A lone phenylalanine follows a proline in a loop of the target, an LSM domain-containing protein from Bacillales, beside strands bearing lysines and aliphatic side chains. The binder is an antibody Fv, numbered sequentially along each chain. All structures and binding outcomes here are computed, and none is measured.

Target: MGKKGPICKFLKDYIDNEVTVTLYTGQVVSGKLVKIKDGLVVLLEAEIISPFVAESLTIVKCEDIAIVTIQTSDFNDDDDDDDDD

Starting design: VH: EVQLQESGPSLVKPSQTLSLTCSVTGDSITSRSWSWIRKFPGNKLEYMGYISALGYAGYHPSLKSRISITRDTSKNQHYLQLSSVTTEDTATYYCANLMGEYWGEGTLVTVSA VL: DIVLTQSPATLSVTPGDSVSLSCRASQSIIMLLHWYQQKSHESPRLLIKYADTLESGIPSRFSGSGSGTDFTLSINSVETEDFGMYFCQQLLTQIHTFGGGTKLEIK

In silico complex, binder last:
């Protein structure tokens, strides 16, 4: 059984951010990161890009994540973004 | 800030269609999913259904034959229609975002002959 | 259908007491449970997200715990403004479910 504590430990710094995860299956899931608990990642308003599917909440096992992609130009809710002022 | 406000009639006769509007300010209705919830006398909450950020709706199975949730993105509003109402549909109706962070004030709808 | 059973139905306490409210799911909902407070003539107020994440602006005397089927809302040192109804909500399925509520009232 694969343990991927480092990847989910890294992801904890990006709660409330838009993230993209690529699974070992090749599936790509993109959404707002809202919770990490018990080896699980919860994405809000996620799109499963290959094939395209849109879901309200998507749960991904930390151990199934191969690649994490973070957009560096627009973190939209808890930084100095201009969305609330 | 995100704000929601329900509007519509407070009294509806049996067999009519209940129609409510949720007006949203402070966010685009296309940026998230939205819900309709009602609270019956006796403090029971029922999740009626949702409309997704992409405009797809889903409904409680017990209501599926008589409920419709739609939207008008140009007015930033979403709508609840519940047909063939009975006195058992008397409740306070709320709109909220899907995750329950923002709620309207609620509107009491009484179904009475 | 996922049924949420809240207990007790009514909890009578004195301000300053610490209390725990239970929500049990008929099947595992992982951590996908929210807690709400609703006072008379008010809209529900989100307290706890995803079993144990405190919502912004909620006093730290509120906390949540649990996963799977058994969940707890804890209030450390109840204040007079805390009396009212408490509801849990599961978010695992597309059509959410609410528990029947616990009334927290003054002894």
């Amino acid at each position: 059984m694969g343990k991927k504590g480092p990847i989910c430990k890294f992801l904890k710094d990006y709660i409330d951010n838009e993230v993209t995860v690529t699974l070992y299956t090749g599936q790509v899931v993109s959404g707002k990161l809202v919770k990490i608990k018990d080896g699980l990642v919860v994405l809000l308003e996620a799109e499963i890009i290959s094939p395209f599917v849109a879901e309200s909440l998507t749960i991904v096992k930390c151990e199934d994540i191969a690649i994490v992609t973070i957009q560096t130009s627009d973190f939209n809710d808890d930084d100095d973004d201009d969305d609330d002022d | 800030e995100v704000q929601l406000q329900e509007s519509g009639p407070s009294l509806v006769k049996p067999s009519q269609t209940l129609s409510l509007t949720c007006s949203v300010t402070g966010d685009s209705i296309t940026s998230r999913s939205w819900s309709w919830i009602r609270k019956f006398p006796g403090n029971k909450l029922e999740y009626m259904g949702y409309i997704s950020a992409l405009g797809y709706a889903g409904y409680h199975p017990s209501l599926k034959s008589r409920i419709s949730i739609t939207r008008d993105t140009s007015k930033n509003q979403h709508y609840l229609q519940l047909s063939s109402v009975t006195t058992e549909d008397t409740a306070t109706y709320y709109c909220a975002n899907l995750m329950g962070e923002y709620w309207g004030e609620g509107t009491l709808v009484t179904v009475s002959a | 259908d996922i049924v949420l059973t809240q207990s007790p139905a009514t909890l009578s306490v004195t301000p300053g007491d610490s209390v725990s409210l239970s929500c049990r799911a008929s099947q595992s909902i992982i951590m996908l449970l929210h807690w709400y407070q609703q006072k008379s003539h008010e809209s529900p107020r989100l307290l706890i997200k995803y079993a144990d994440t405190l919502e912004s602006g909620i006093p730290s005397r509120f906390s949540g715990s649990g996963s799977g089927t058994d969940f707890t809302l804890s209030i450390n040192s109840v204040e007079t403004e805390d009396f009212g109804m408490y509801f849990c909500q599961q978010l695992l399925t597309q059509i959410h479910t609410f528990g029947g509520g616990t009334k927290l009232e003054i002894k």

Initially, light-chain CDR-L1 and CDR-L2 cover the target's strands around K35, K37 and V42. Heavy-chain M99 rests against target L44 and L57, and heavy-chain S33 hydrogen-bonds to target E45.

Problem: How does a candidate with light-chain M31Y/L91V/Q94N, in CDR-L1 and CDR-L3, compare with the start?

Solution: It underperforms badly in silico. Light-chain M31 lay against target K37, L40 and V42, while the other two positions made little contact. A rigid ring may fit worse than flexible methionine, but no reliable pose emerges to show it.

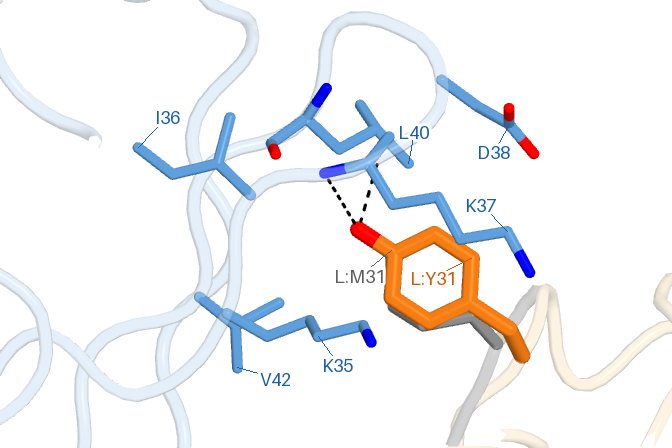
Light-chain M31Y near target K37, L40 and V42, with the old side chain gray, the new one orange and the target blue. In every panel, a dashed line is a polar contact in that particular model; only those that persist from model to model count as bonds in the text.

Problem: What about heavy-chain L54V/L98V (CDR-H2, CDR-H3) with light-chain T53Q (CDR-L2)?

Solution: This candidate underperforms in silico, and its placement is uncertain. The leucines only grazed the target, but light-chain T53 hydrogen-bonded to target K35, a bond the longer glutamine may not reproduce.

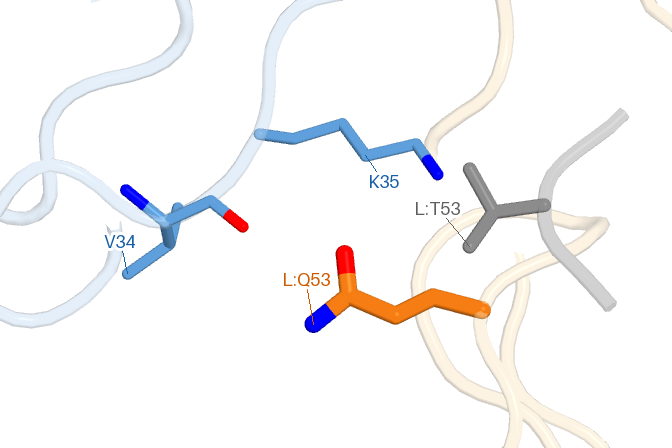
Light-chain T53Q beside target V34 and K35.

Problem: How does heavy-chain R32K/L98F (CDR-H1, CDR-H3) fare with light-chain T53I?

Solution: It also underperforms the start in silico, without a dependable pose. Isoleucine lacks the hydroxyl that could bond to target K35, although the heavy-chain swaps, near target E45 and S56, may share the blame.

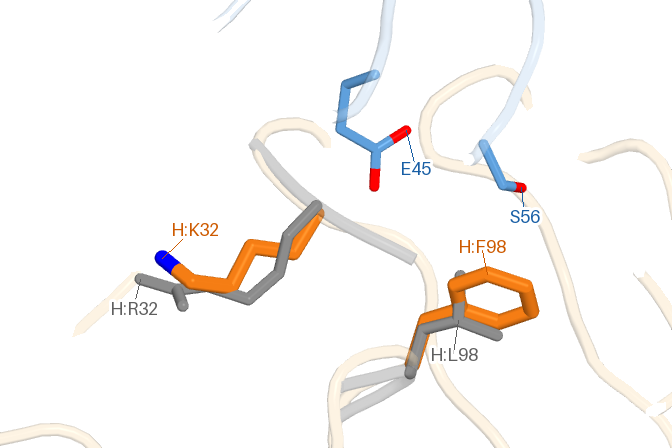
Heavy-chain L98F and R32K near target E45 and S56, laid onto the earlier pose.

Problem: What follows from heavy-chain Y56N/L98D (CDR-H2, CDR-H3) with light-chain I30Y (CDR-L1)?

Solution: The candidate outperforms the start in silico and becomes the running best. Heavy-chain N56 hydrogen-bonds to the backbone of target P51, where tyrosine had no steady contact. Light-chain Y30 packs against target I59, which isoleucine only brushed, and light-chain L32 gains target L57. Together these plausibly outweigh the repulsion between heavy-chain D98 and target E55.

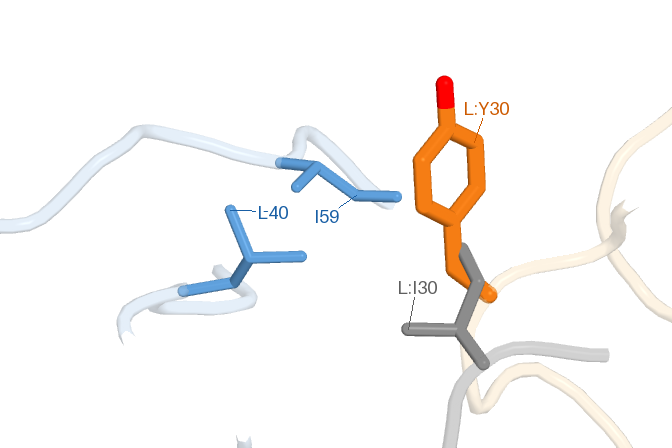
Light-chain I30Y beside target L40 and I59.

Problem: What does heavy-chain S52V/A57V, in CDR-H2, do to the running best?

Solution: In silico, it underperforms by a wide margin and has no credible pose. Heavy-chain S52 sat against target A54, while heavy-chain A57 had no steady partner. Branched valines may crowd this loop.

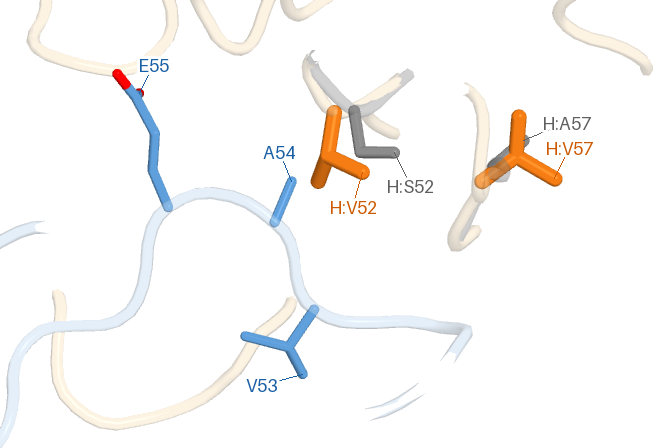
Heavy-chain S52V and A57V near target V53, A54 and E55, laid onto the earlier pose.

Problem: How does heavy-chain S52W fare with light-chain L32W/D52Y (CDR-L1, CDR-L2)?

Solution: It underperforms severely in silico, with no settled placement. Light-chain L32 fitted against target V42, L57 and I59, and light-chain D52 formed salt bridges with target K35 and K37. Tyrosine removes that charge, and either tryptophan may be too bulky.

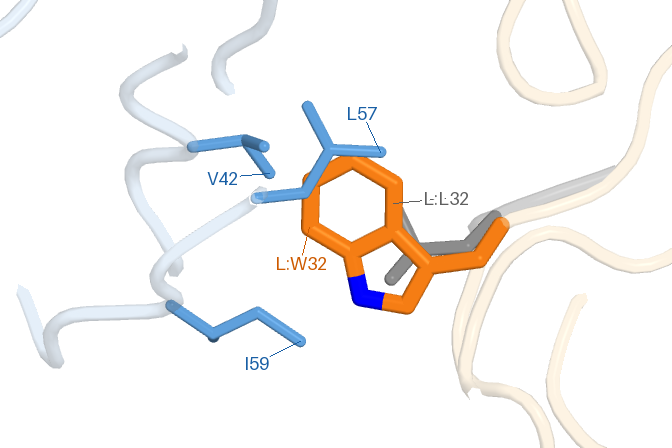
Light-chain L32W near target V42, L57 and I59, laid onto the earlier pose.

Problem: What happens with heavy-chain S31P (CDR-H1) and light-chain L91I (CDR-L3)?

Solution: The pair underperforms heavily in silico, leaving the pose unresolved. Light-chain L91 leaned on target L57, and heavy-chain S31 had no lasting contact. Altered branching or a proline-strained loop could matter, but contacts alone do not explain so large a drop.

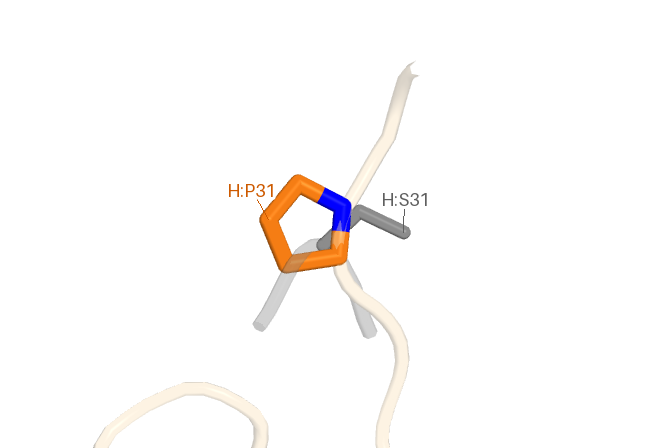
Heavy-chain S31P laid onto the earlier pose, with no target residue close enough to draw.

Problem: How does heavy-chain D98H fare with light-chain A51D/L92F (CDR-L2, CDR-L3)?

Solution: It outperforms the running best in silico, and all three swaps carry forward. Heavy-chain H98 removes the like charge beside target E55 and packs against target A54. Light-chain D51 adds a salt bridge to target K37, while light-chain F92, like the leucine, finds no steady partner. Other contacts rearrange: heavy-chain Y50 gains target V53, and light-chain S67 loses target D38. Better charge matching is a likely contributor.

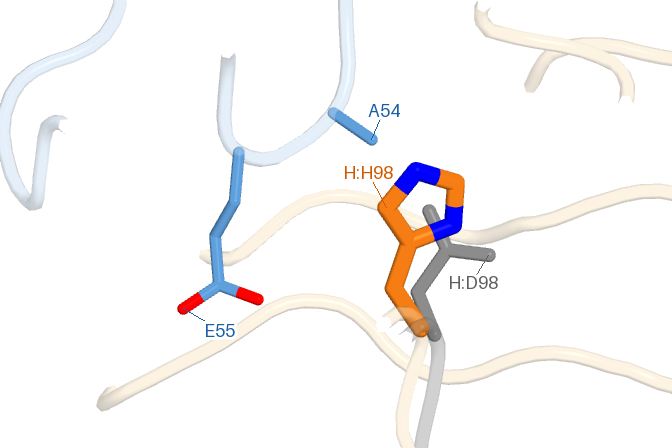
Heavy-chain D98H beside target A54 and E55.

Problem: What comes of heavy-chain A53S/H98S (CDR-H2, CDR-H3) with light-chain M31F?

Solution: This candidate greatly underperforms in silico. Light-chain F31 keeps methionine's contacts and adds target K35, but the pose shifts. Heavy-chain S98 loses target A54, heavy-chain S33 and Y50 also shed loop contacts, and heavy-chain position 53 stays unengaged. Extra strand contact apparently cannot offset a looser hold on the loop.

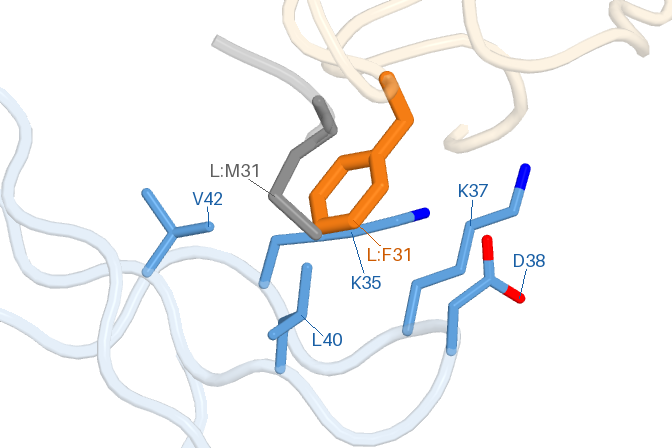
Light-chain M31F among target K35, K37, L40 and V42.

Problem: How does heavy-chain L54G fare with light-chain Y30F?

Solution: It roughly ties in silico, so the running best stays. Light-chain F30 covers target L40 and I59 as tyrosine did, suggesting the hydroxyl is dispensable. Glycine gives up leucine's contact with target I48, while heavy-chain N56 gains target F52.

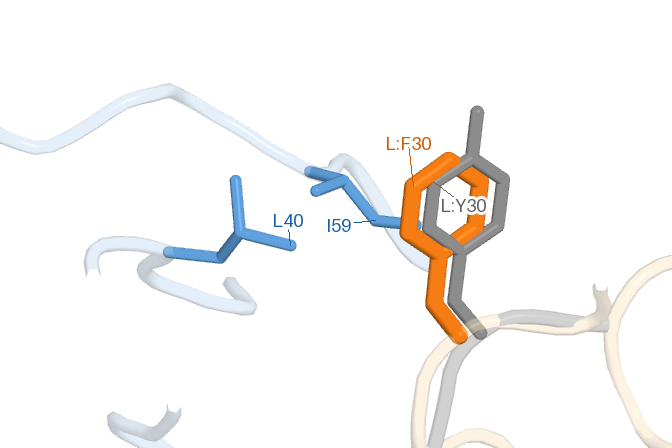
Light-chain Y30F against target L40 and I59.

Problem: And heavy-chain L54I with light-chain Y30I?

Solution: Here the candidate underperforms sharply in silico and cannot be placed reliably. Isoleucine at light-chain 30 originally only skimmed target L40 and I59, so it may lack a ring's reach. The heavy-chain swap could also disturb packing against target I48.

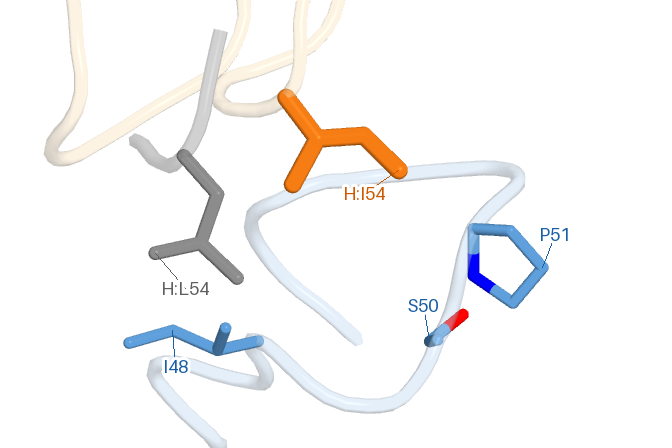
Heavy-chain L54I near target I48, S50 and P51.

Problem: What is the effect of heavy-chain I29V/S52N, in CDR-H1 and CDR-H2?

Solution: The pair outperforms in silico, giving a new running best. Serine was by now only grazing the target loop, whereas heavy-chain N52 hydrogen-bonds to the backbone of target P51 and V53. Heavy-chain N56 gains target F52, though heavy-chain L54 loses target I48. Heavy-chain position 29 makes no steady contact either way, so the amide is the likelier cause, although it is not tested alone.

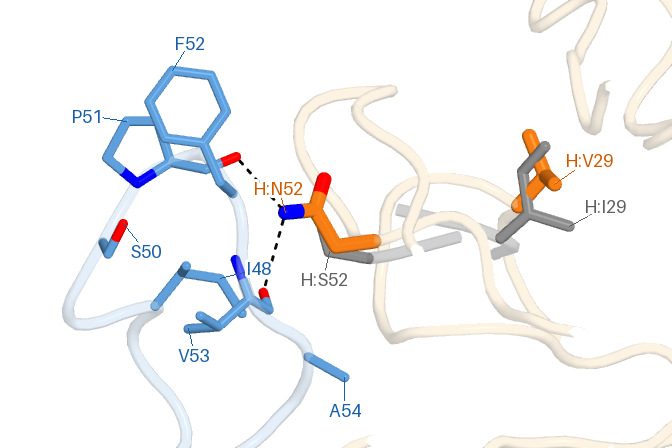
Heavy-chain S52N and I29V, with target P51, F52, V53 and A54.

Problem: How does heavy-chain N52D fare with light-chain D52R/T53D?

Solution: It underperforms drastically in silico, with no trustworthy pose. Aspartate lacks the amide donor that asparagine offered the target backbone. In CDR-L2, arginine puts positive charge where aspartate paired with target K35 and K37, and the threonine bonding to target K35 is gone.

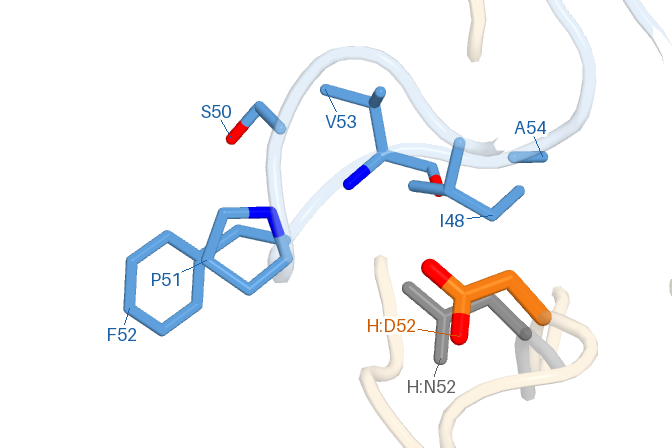
Heavy-chain N52D near target P51 and V53, laid onto the earlier pose.

Problem: What about light-chain Y30R/Y50Q, in CDR-L1 and CDR-L2?

Solution: In silico, this underperforms by far, and no clear pose forms. Light-chain Y30 covered target L40 and I59, and light-chain Y50 spanned target V34, K35 and L57. Flexible polar side chains probably suit these largely nonpolar surfaces poorly.

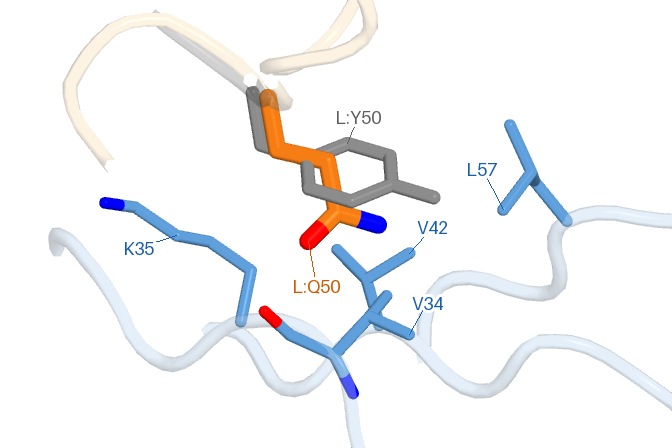
Light-chain Y50Q near target V34, K35 and L57, laid onto the earlier pose.

Problem: How does heavy-chain R32F fare with light-chain Y50T/L91W?

Solution: The candidate underperforms steeply in silico, its placement uncertain. Both light-chain residues touched target L57, where threonine may leave a gap and tryptophan may crowd. Heavy-chain R32 only brushed target E55.

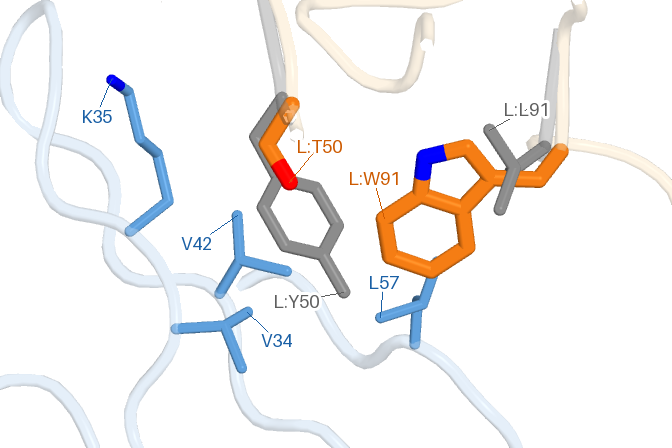
Light-chain Y50T and L91W near target V34, K35 and L57, laid onto the earlier pose.

Problem: What results from heavy-chain N52S/H98S with light-chain M31D?

Solution: It strongly underperforms in silico and yields no firm pose. The serines shorten two side chains that held the target loop at P51, V53 and A54. Aspartate might attract target K37, but is a poor substitute for methionine against target L40 and V42.

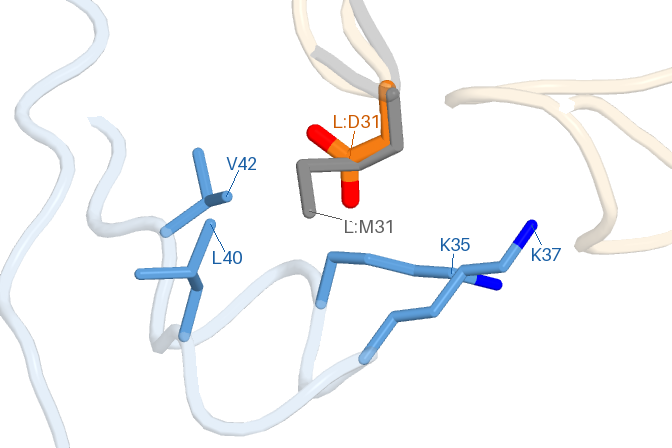
Light-chain M31D near target K37, L40 and V42, laid onto the earlier pose.

Problem: How does heavy-chain Y50R/N56K, in CDR-H2, fare with light-chain Y30R?

Solution: It underperforms by a large margin in silico, again without a reliable pose. Heavy-chain Y50 and N56 hydrogen-bonded to the backbone of target F52 and P51, respectively, and light-chain Y30 covered nonpolar strand residues. Long cationic side chains probably fit these uncharged patches poorly.

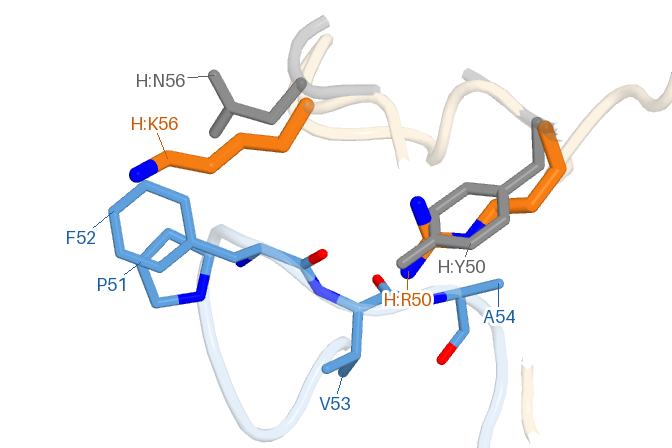
Heavy-chain Y50R and N56K near target P51, F52, V53 and A54, laid onto the earlier pose.

The overall best carries heavy-chain I29V/S52N/Y56N/L98H and light-chain I30Y/A51D/L92F. It far outperforms the start in silico, with a moderately confident predicted interface.

Final design: VH: EVQLQESGPSLVKPSQTLSLTCSVTGDSVTSRSWSWIRKFPGNKLEYMGYINALGNAGYHPSLKSRISITRDTSKNQHYLQLSSVTTEDTATYYCANHMGEYWGEGTLVTVSA VL: DIVLTQSPATLSVTPGDSVSLSCRASQSIYMLLHWYQQKSHESPRLLIKYDDTLESGIPSRFSGSGSGTDFTLSINSVETEDFGMYFCQQLFTQIHTFGGGTKLEIK

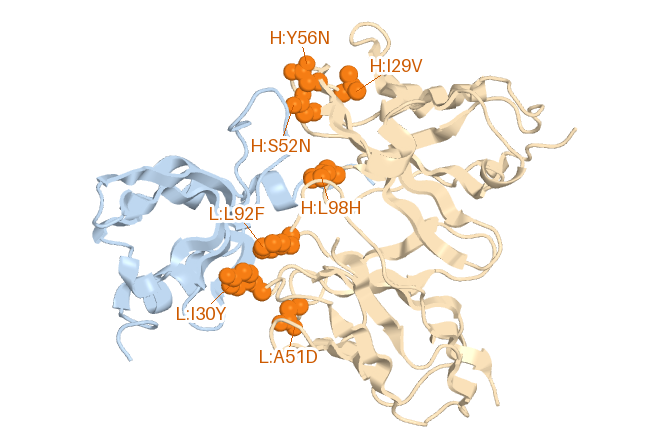
The final complex, with the target pale blue, the binder pale orange and changed side chains as orange spheres.

Because swaps come in groups, single-position preferences remain inferences. On the target's P51–E55 loop, the predictions favor neutral hydrogen-bonding side chains: asparagines at heavy-chain 52 and 56, tyrosine at heavy-chain 50 and serine at heavy-chain 33, with histidine at heavy-chain 98 against target A54.

Over target V34, L40, V42, L44, L57 and I59, they favor fitted nonpolar packing: an aromatic ring at light-chain 30, tyrosine at light-chain 50, leucines at light-chain 32 and 91, and methionines at light-chain 31 and heavy-chain 99. For target K35 and K37, they favor aspartates at light-chain 51 and 52, with threonine at light-chain 53.

The predictions argue against positive charge facing those lysines, negative charge beside target E55, charged replacements on the nonpolar patches, and large rings where leucine or methionine already fits.